The surface that this binder covered on the Burkholderia DUF4303 domain-containing protein ran from a broad acidic patch of loops and short helices to a more hydrophobic stretch along a neighbouring helix. The binder, a 69-residue minibinder, laid its first helix across both and brought its second against the hydrophobic end.

Target sequence: MSVFPDFAREIADAARVTYRALLAAHPDEHFYAFALYTDSGAMTVVPAANTEEGLKRVREQMEIGDDEDAPEFTWATGEWAYEAAESDSFNPLCKRLADTVLGPNFPEAKFHVFFEDLQSDMIEALRLLDQEGLFGTGAEREKITLFVTISDDDGSVDLENKSAKVLNPPSVFDRFIKRYD

Starting design: MKEVVRLRSRANHYVSEIGKLGEFMKDVATSEEEAELRDSYFRRYEEQIEKYEETKRLLREAIRRYRAQ

Predicted complex (target, then binder):
Amino acid sequence: MSVFPDFAREIADAARVTYRALLAAHPDEHFYAFALYTDSGAMTVVPAANTEEGLKRVREQMEIGDDEDAPEFTWATGEWAYEAAESDSFNPLCKRLADTVLGPNFPEAKFHVFFEDLQSDMIEALRLLDQEGLFGTGAEREKITLFVTISDDDGSVDLENKSAKVLNPPSVFDRFIKRYD
Amino acid sequence: MKEVVRLRSRANHYVSEIGKLGEFMKDVATSEEEAELRDSYFRRYEEQIEKYEETKRLLREAIRRYRAQ
Repeated sequence: MSVFPDFAREIADAARVTYRALLAAHPDEHFYAFALYTDSGAMTVVPAANTEEGLKRVREQMEIGDDEDAPEFTWATGEWAYEAAESDSFNPLCKRLADTVLGPNFPEAKFHVFFEDLQSDMIEALRLLDQEGLFGTGAEREKITLFVTISDDDGSVDLENKSAKVLNPPSVFDRFIKRYD
Repeated sequence: MKEVVRLRSRANHYVSEIGKLGEFMKDVATSEEEAELRDSYFRRYEEQIEKYEETKRLLREAIRRYRAQ
């Protein structure tokens, strides 16, 4: 189901603008992940992306030695170089969500379904973009991980795993599922 | 480090949400029909500020614990 008619396509259209802008602005960087995230109140949909170069910069800033494994920085969208970057196209979508969920007529009993439908819309948006070839094909696609997450929920790992399984080739998902081992 | 990264990410979320709520409240500022929506936005805004401050406190404590190892 969907939170609004064609909302997954609206998200995909906004994300296409964002991700194309990021790819064009950083041609010398090696993107390894693209994600969408929401909050636990279902008021946002926000793009994020990261590169090997962006990851290196934050590791240096945090004084993480080259030999030290820190997968939390690799996969936490809040630590990514391009978290919410080039994201103006998402503002109307976030306003529509917030107006709905905070609206005086929004039934509290419907929140759970609304939240699940939003998660489904975000997953479908990334699937549509992958189908269009935005993230490359063949060997190039296998360097990129796609997932959906929640920025303020301790249970976000489950959604990340569920979305990554749907969105990625088995080889990519098999590495992703082990990211915190 | 897991806790540090989790708390940093959560703090970043609250900052972003506070900003969006502030922006969106401007659009609902003027009509009686939207007074309830404006009140809802303001209540959520205050909640996010409180969560942000608590998250920052927890983050400082988590960083201290990490450094003590």

All structures and changes in binding described here were predicted, not measured. Each trial edited the working design, the best so far, and only improvements were carried forward.

The first trial, R10N, replaced a first-helix arginine that lay against the target's Asp152 and formed a salt bridge with Asp154. Under this edit, the predicted interface became neither stronger nor weaker. The asparagine only grazed Ser151 and Asp152, so the salt bridge seemed dispensable.

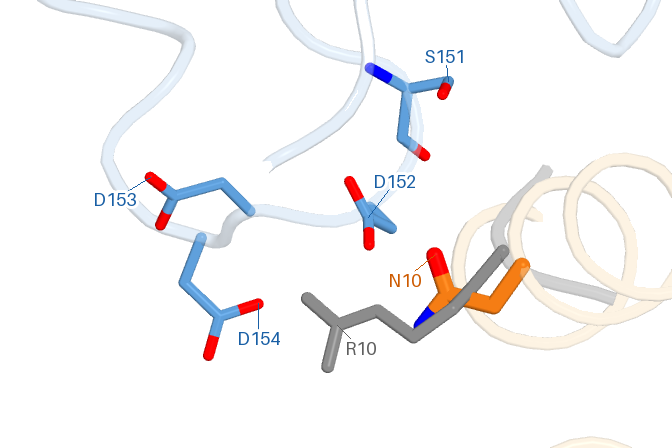
R10N beside target residues Ser151 to Asp154, with the old side chain gray, the new one orange and the target's residues blue. In every panel, a dashed line is a polar contact in that particular model; a bond that most other predictions lack is treated as absent in the text.

D27G removed a side chain late in the first helix that rested on the target's Lys95. In the model, it made for an essentially unchanged binder. Glycine held no lasting contact, and the binder's Lys20 left the target's Cys94, suggesting that neither contact contributed much.

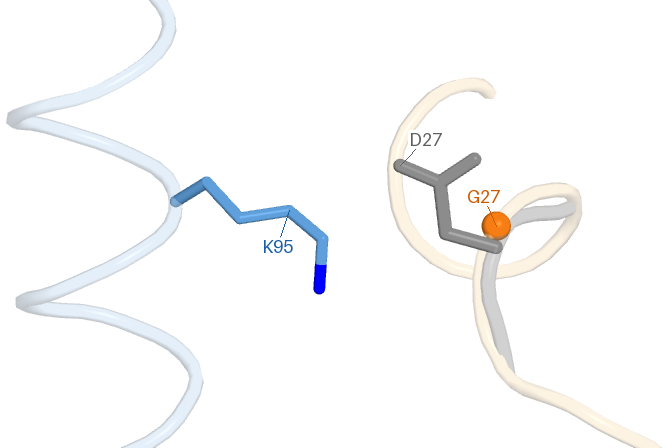
D27G beside the target's Lys95.

R10Q revisited the arginine at the target's Asp152 and Asp154, while E36D shortened a second-helix glutamate touching the target's Pro104. Carrying both, the binder was predicted to be far weaker than the working design. It could not be placed reliably on the target. Since position 10 had tolerated asparagine, suspicion fell on E36D, though neither edit was tested alone.

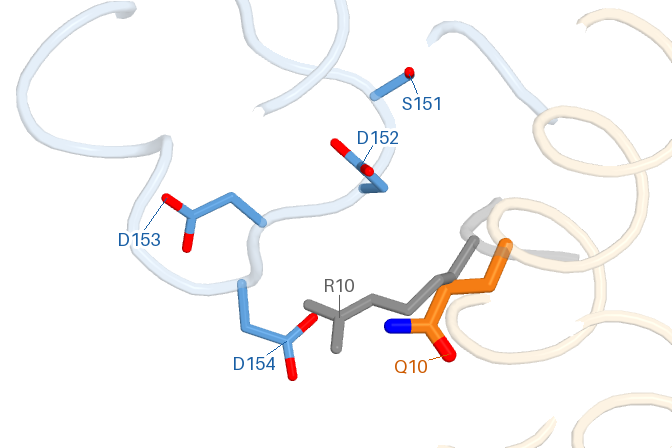
R10Q with the target's Ser151, Asp152, Asp153 and Asp154.

L37D changed a second-helix leucine seated against the target's Asp99 and Leu102. In silico, affinity declined steeply, and no dependable binding mode emerged. Aspartate probably gave up hydrophobic packing while bringing a negative charge close to Asp99.

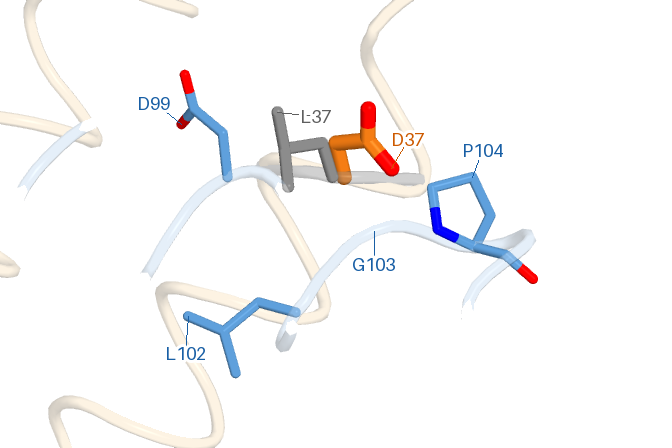
L37D, overlaid on the earlier design's pose, with the target's Asp99, Leu102, Gly103 and Pro104.

D27R and E36L altered the residues touching the target's Lys95 and Pro104, respectively. The predicted outcome was a large loss of affinity, with the binder's position left uncertain. Arginine may have repelled Lys95, or the binder's Glu36, also changed in an earlier losing pair, may have mattered more than its modest contact implied.

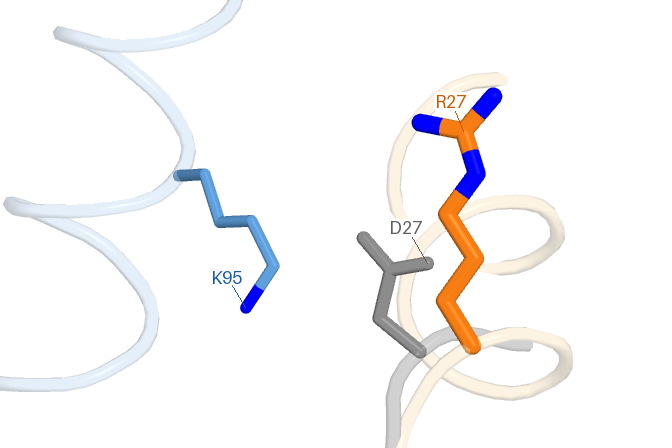
D27R, overlaid on the earlier design's pose, beside the target's Lys95.

Y14N and Y41A removed two binder tyrosines. Tyr14 merely brushed the target's Asp152, whereas Tyr41 covered the target's Ala98 and Leu102 and hydrogen-bonded to both the side chain and backbone of Asp99. Under these edits, the modelled interface became far weaker, with no trustworthy arrangement to inspect. Losing Tyr41's ring and hydroxyl was the likelier cause, although asparagine at 14 could also have destabilized the first helix.

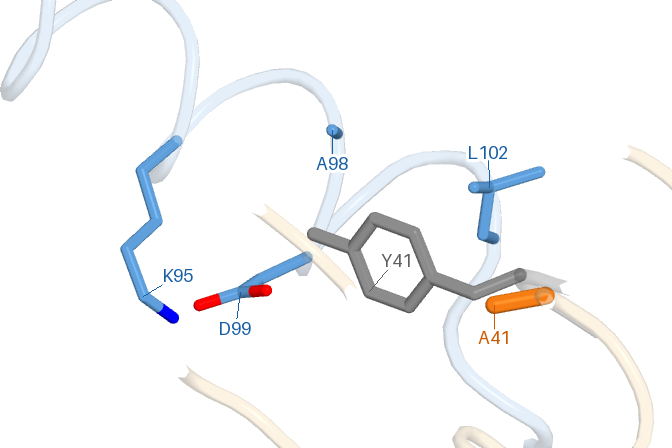
Y41A, superposed on the earlier design's pose, with the target's Lys95, Ala98, Asp99 and Leu102.

R8S took away a first-helix arginine salt-bridged to the target's Glu79. This made for a binder of about the same computed strength. The new serine scarcely reached Glu79, but the binder's Ser9 gained a hydrogen bond to it, perhaps compensating.

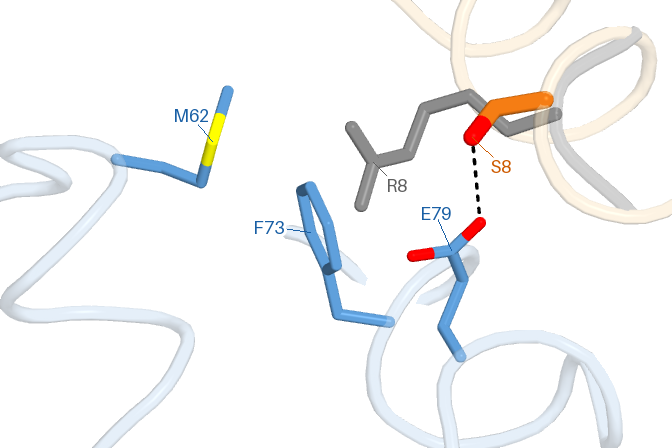
R8S with the target's Met62, Phe73 and Glu79.

Y41M replaced the tyrosine at the target's Ala98, Asp99 and Leu102, and R44W replaced an arginine one turn along that lay over the target's Met43 and Leu102. With this pair, the binder was expected to be far weaker than the working design, and its placement was unresolved. Methionine cannot reproduce tyrosine's hydrogen bonds, and a rigid tryptophan may not have fitted where arginine could bend. Either could have explained the loss.

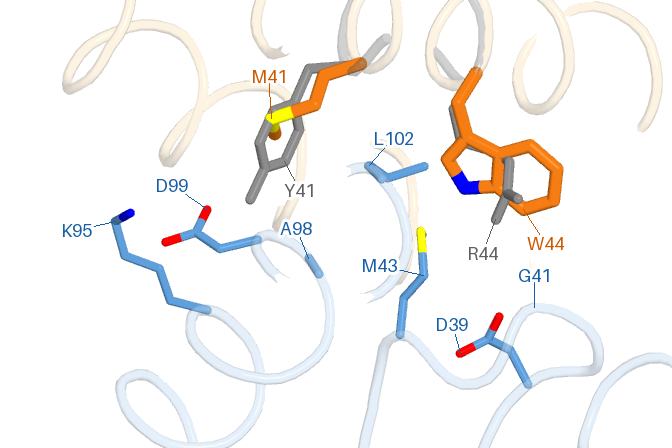
Y41M and R44W, superposed on the earlier design's pose, with target residues including Met43, Ala98, Asp99 and Leu102.

E17R reversed the charge of a glutamate midway along the first helix, which touched the target's Met43 and sat near its Asp39. In silico, affinity improved, and the variant became the working design. Arg17 lay against Asp39 and Met43, hydrogen-bonded to the target's Ser151 and formed a salt bridge with Asp152. Turning repulsion into attraction probably accounted for the gain.

Nearby contacts shifted too. The binder's Ser9 now hydrogen-bonded to the backbone of the target's Gly78. The binder's His13 settled against the target's Tyr37, giving up its contact with Asp39 and its hydrogen bonds to Ser151 and Asp152.

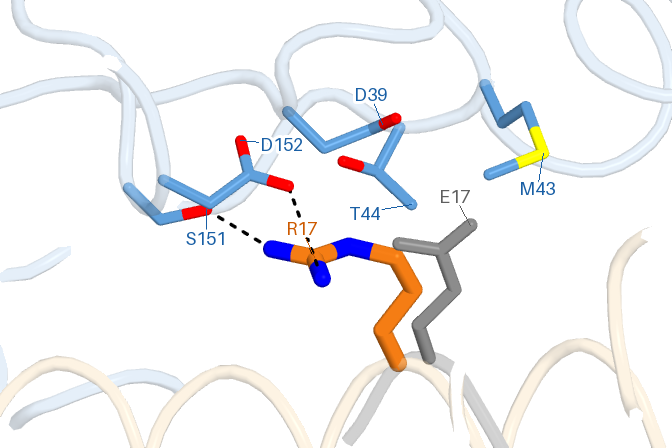
E17R among the target's Asp39, Met43, Thr44, Ser151 and Asp152.

R8Y and S16H put rings in place of the arginine paired with the target's Glu79 and a serine just within reach of its Glu83. The prediction was a large loss of affinity, without a well-defined complex. Because serine had been tolerated at position 8, crowding by either ring seemed more plausible than loss of the salt bridge alone.

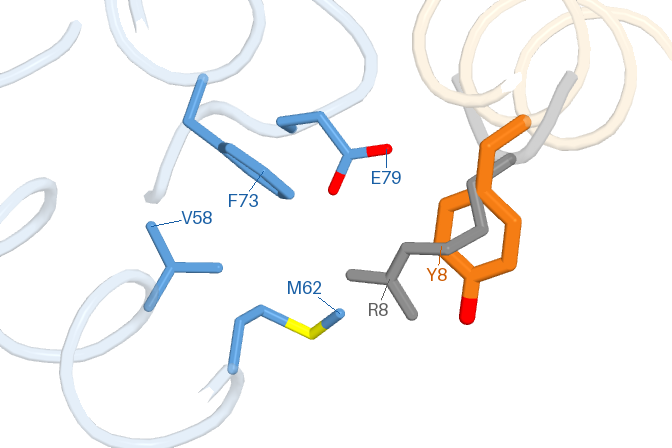
R8Y with the target's Val58, Met62, Phe73 and Glu79.

S9V changed the serine bonded to the target's Gly78, and F24W enlarged a first-helix phenylalanine lying on the target's Cys94, Lys95 and Ala98. Under the pair, the predicted interface became much weaker. Val9 touched the target's Glu79 instead, while Trp24 kept the old partners and added Met43 and Thr44. Elsewhere, the binder's Met1, Arg8 and Arg10 lost their packing against Phe73, Glu79 and Asp152, respectively. The missing hydroxyl or the added bulk may have unseated the start of the helix.

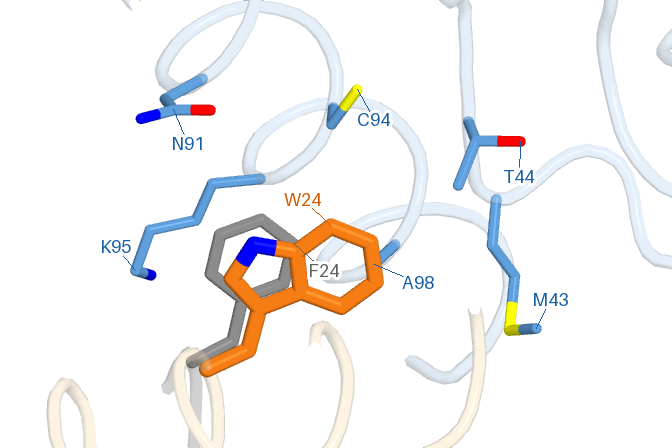
F24W with the target's Met43, Thr44, Asn91, Cys94, Lys95 and Ala98.

H13Q came with Y52F. The binder's His13 sat among the target's Tyr37, Thr77, Gly78, Glu83 and Ser151, hydrogen-bonding to all but the last, while Tyr52, in the second helix, had no regular partner on the target. The edits made for a far better binder in the model, and both were kept. Gln13 nestled against Tyr37, Gly78 and Ser151 and hydrogen-bonded to Thr77, and Phe52 stayed off the interface. With hydrogen bonds lost, the contacts did not explain the gain. Flexible glutamine may have fitted with less strain, but an effect of Phe52 on the binder's fold could not be excluded.

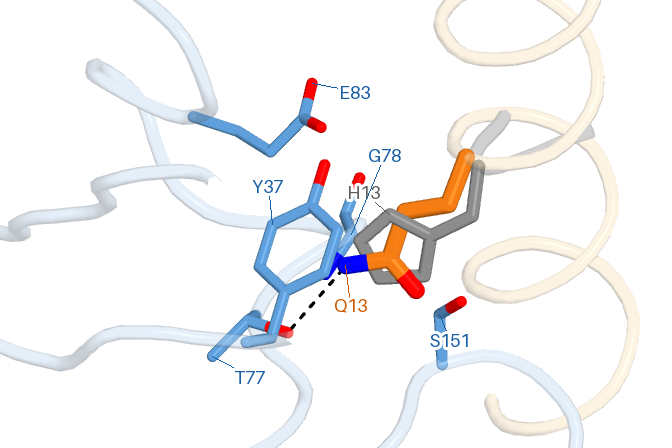
H13Q among the target's Tyr37, Thr77, Gly78, Glu83 and Ser151.

N12K replaced a first-helix asparagine bonded to the backbone of the target's Gly78, and S16T added a methyl group to a serine that skimmed the target's Ala84. Carrying both, the binder was predicted to be stronger than the working design, which it replaced. Lys12 formed a salt bridge with the target's Glu79, and Thr16 hydrogen-bonded to its Glu83. Both plausibly suited the acidic patch, but their contributions could not be separated.

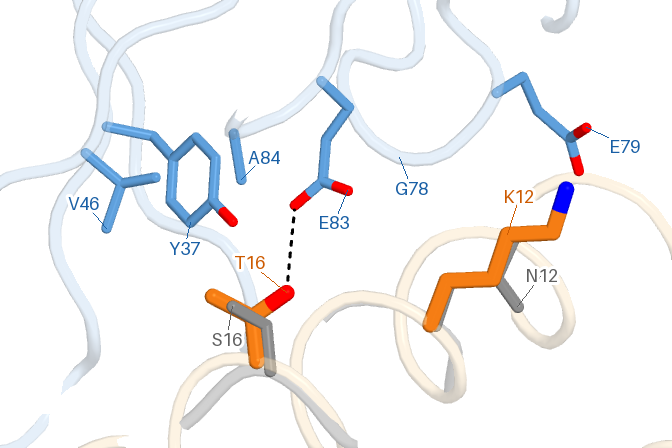
N12K and S16T with the target's Tyr37, Val46, Gly78, Glu79, Glu83 and Ala84.

D27T returned to the aspartate resting on the target's Lys95. In silico, affinity was on par with the working design. Threonine hydrogen-bonded to Lys95, while the binder's Phe24 lost touch with the target's Ala98. As with glycine, this edge position appeared to offer little.

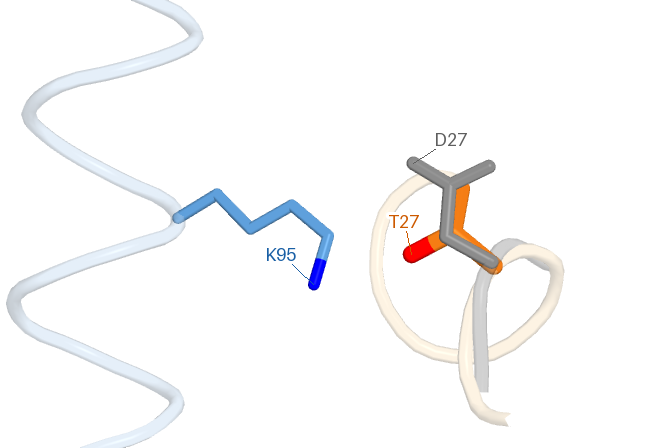
D27T beside the target's Lys95.

F24I removed the ring over the target's Cys94, Lys95 and Ala98, and Q48E changed a second-helix glutamine in faint contact with the target's Met43. The predicted outcome was no real change in affinity. Ile24 traded Ala98 for Asn91, and Glu48 leaned on Met43. The binder's Thr16 gained packing against Val46 and Ala84 of the target, and the binder's Lys20 left Cys94 for a hydrogen bond to the backbone of Ser87. A smaller hydrophobic residue apparently sufficed at 24, at least in this pairing.

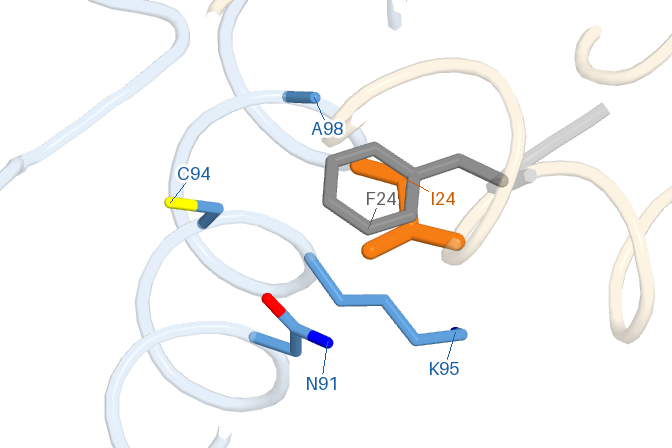
F24I with the target's Asn91, Cys94, Lys95 and Ala98.

Near the binder's N-terminus, V4A trimmed a valine with no persistent target contact, and R6I replaced an arginine salt-bridged to the target's Asp154. Under these edits, the computed interface was neither stronger nor weaker. Ile6 met the target's Glu72, the binder's Tyr14 settled on Asp152, and its Met1 left Phe73. Again, one salt bridge to Asp154 seemed expendable.

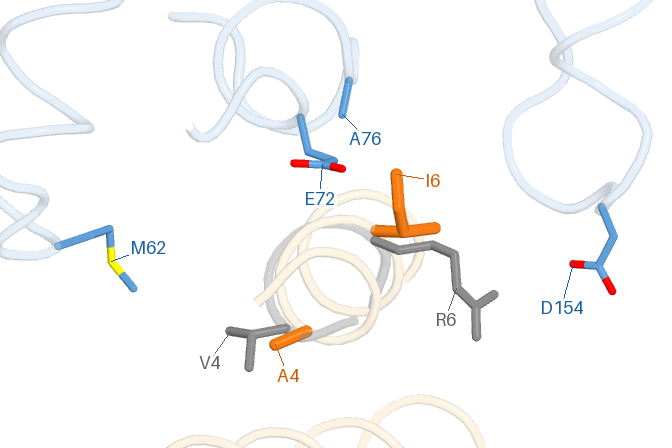
R6I and V4A with the target's Met62, Glu72, Ala76 and Asp154.

The best design carried N12K, H13Q, S16T, E17R and Y52F. It was predicted to bind far better than the starting design, through a confidently modelled interface.

Final design: MKEVVRLRSRAKQYVTRIGKLGEFMKDVATSEEEAELRDSYFRRYEEQIEKFEETKRLLREAIRRYRAQ

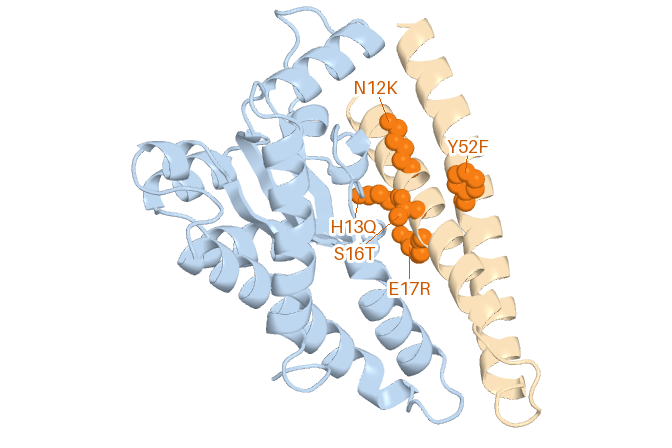
The final complex, with the target pale blue, the binder pale orange and the side chains that differ from the start as orange spheres.

Against this target, the predictions favored positive and polar side chains where the middle of the first helix crossed the acidic patch. The clearest case was arginine at binder position 17, facing the target's Asp39 and Asp152. Glutamine at 13, beside the target's Tyr37 and Thr77, was favored together with Phe52, as was the pair of lysine at 12 and threonine at 16, facing Glu79 and Glu83. At the hydrophobic end, the predictions supported keeping the binder's Leu37, probably its Tyr41, and a moderately sized hydrophobic residue at 24. Paired edits also argued, less firmly, for keeping its Ser9, Glu36 and Arg44, whereas positions 6, 8, 10 and 27 each accepted some substitution.

The predictions disfavored acidic side chains at 17 and 37, close to the target's own carboxylates. They also went against every pair of edits that introduced a larger ring, at 8, 16, 24 or 44, even where that ring gained contacts.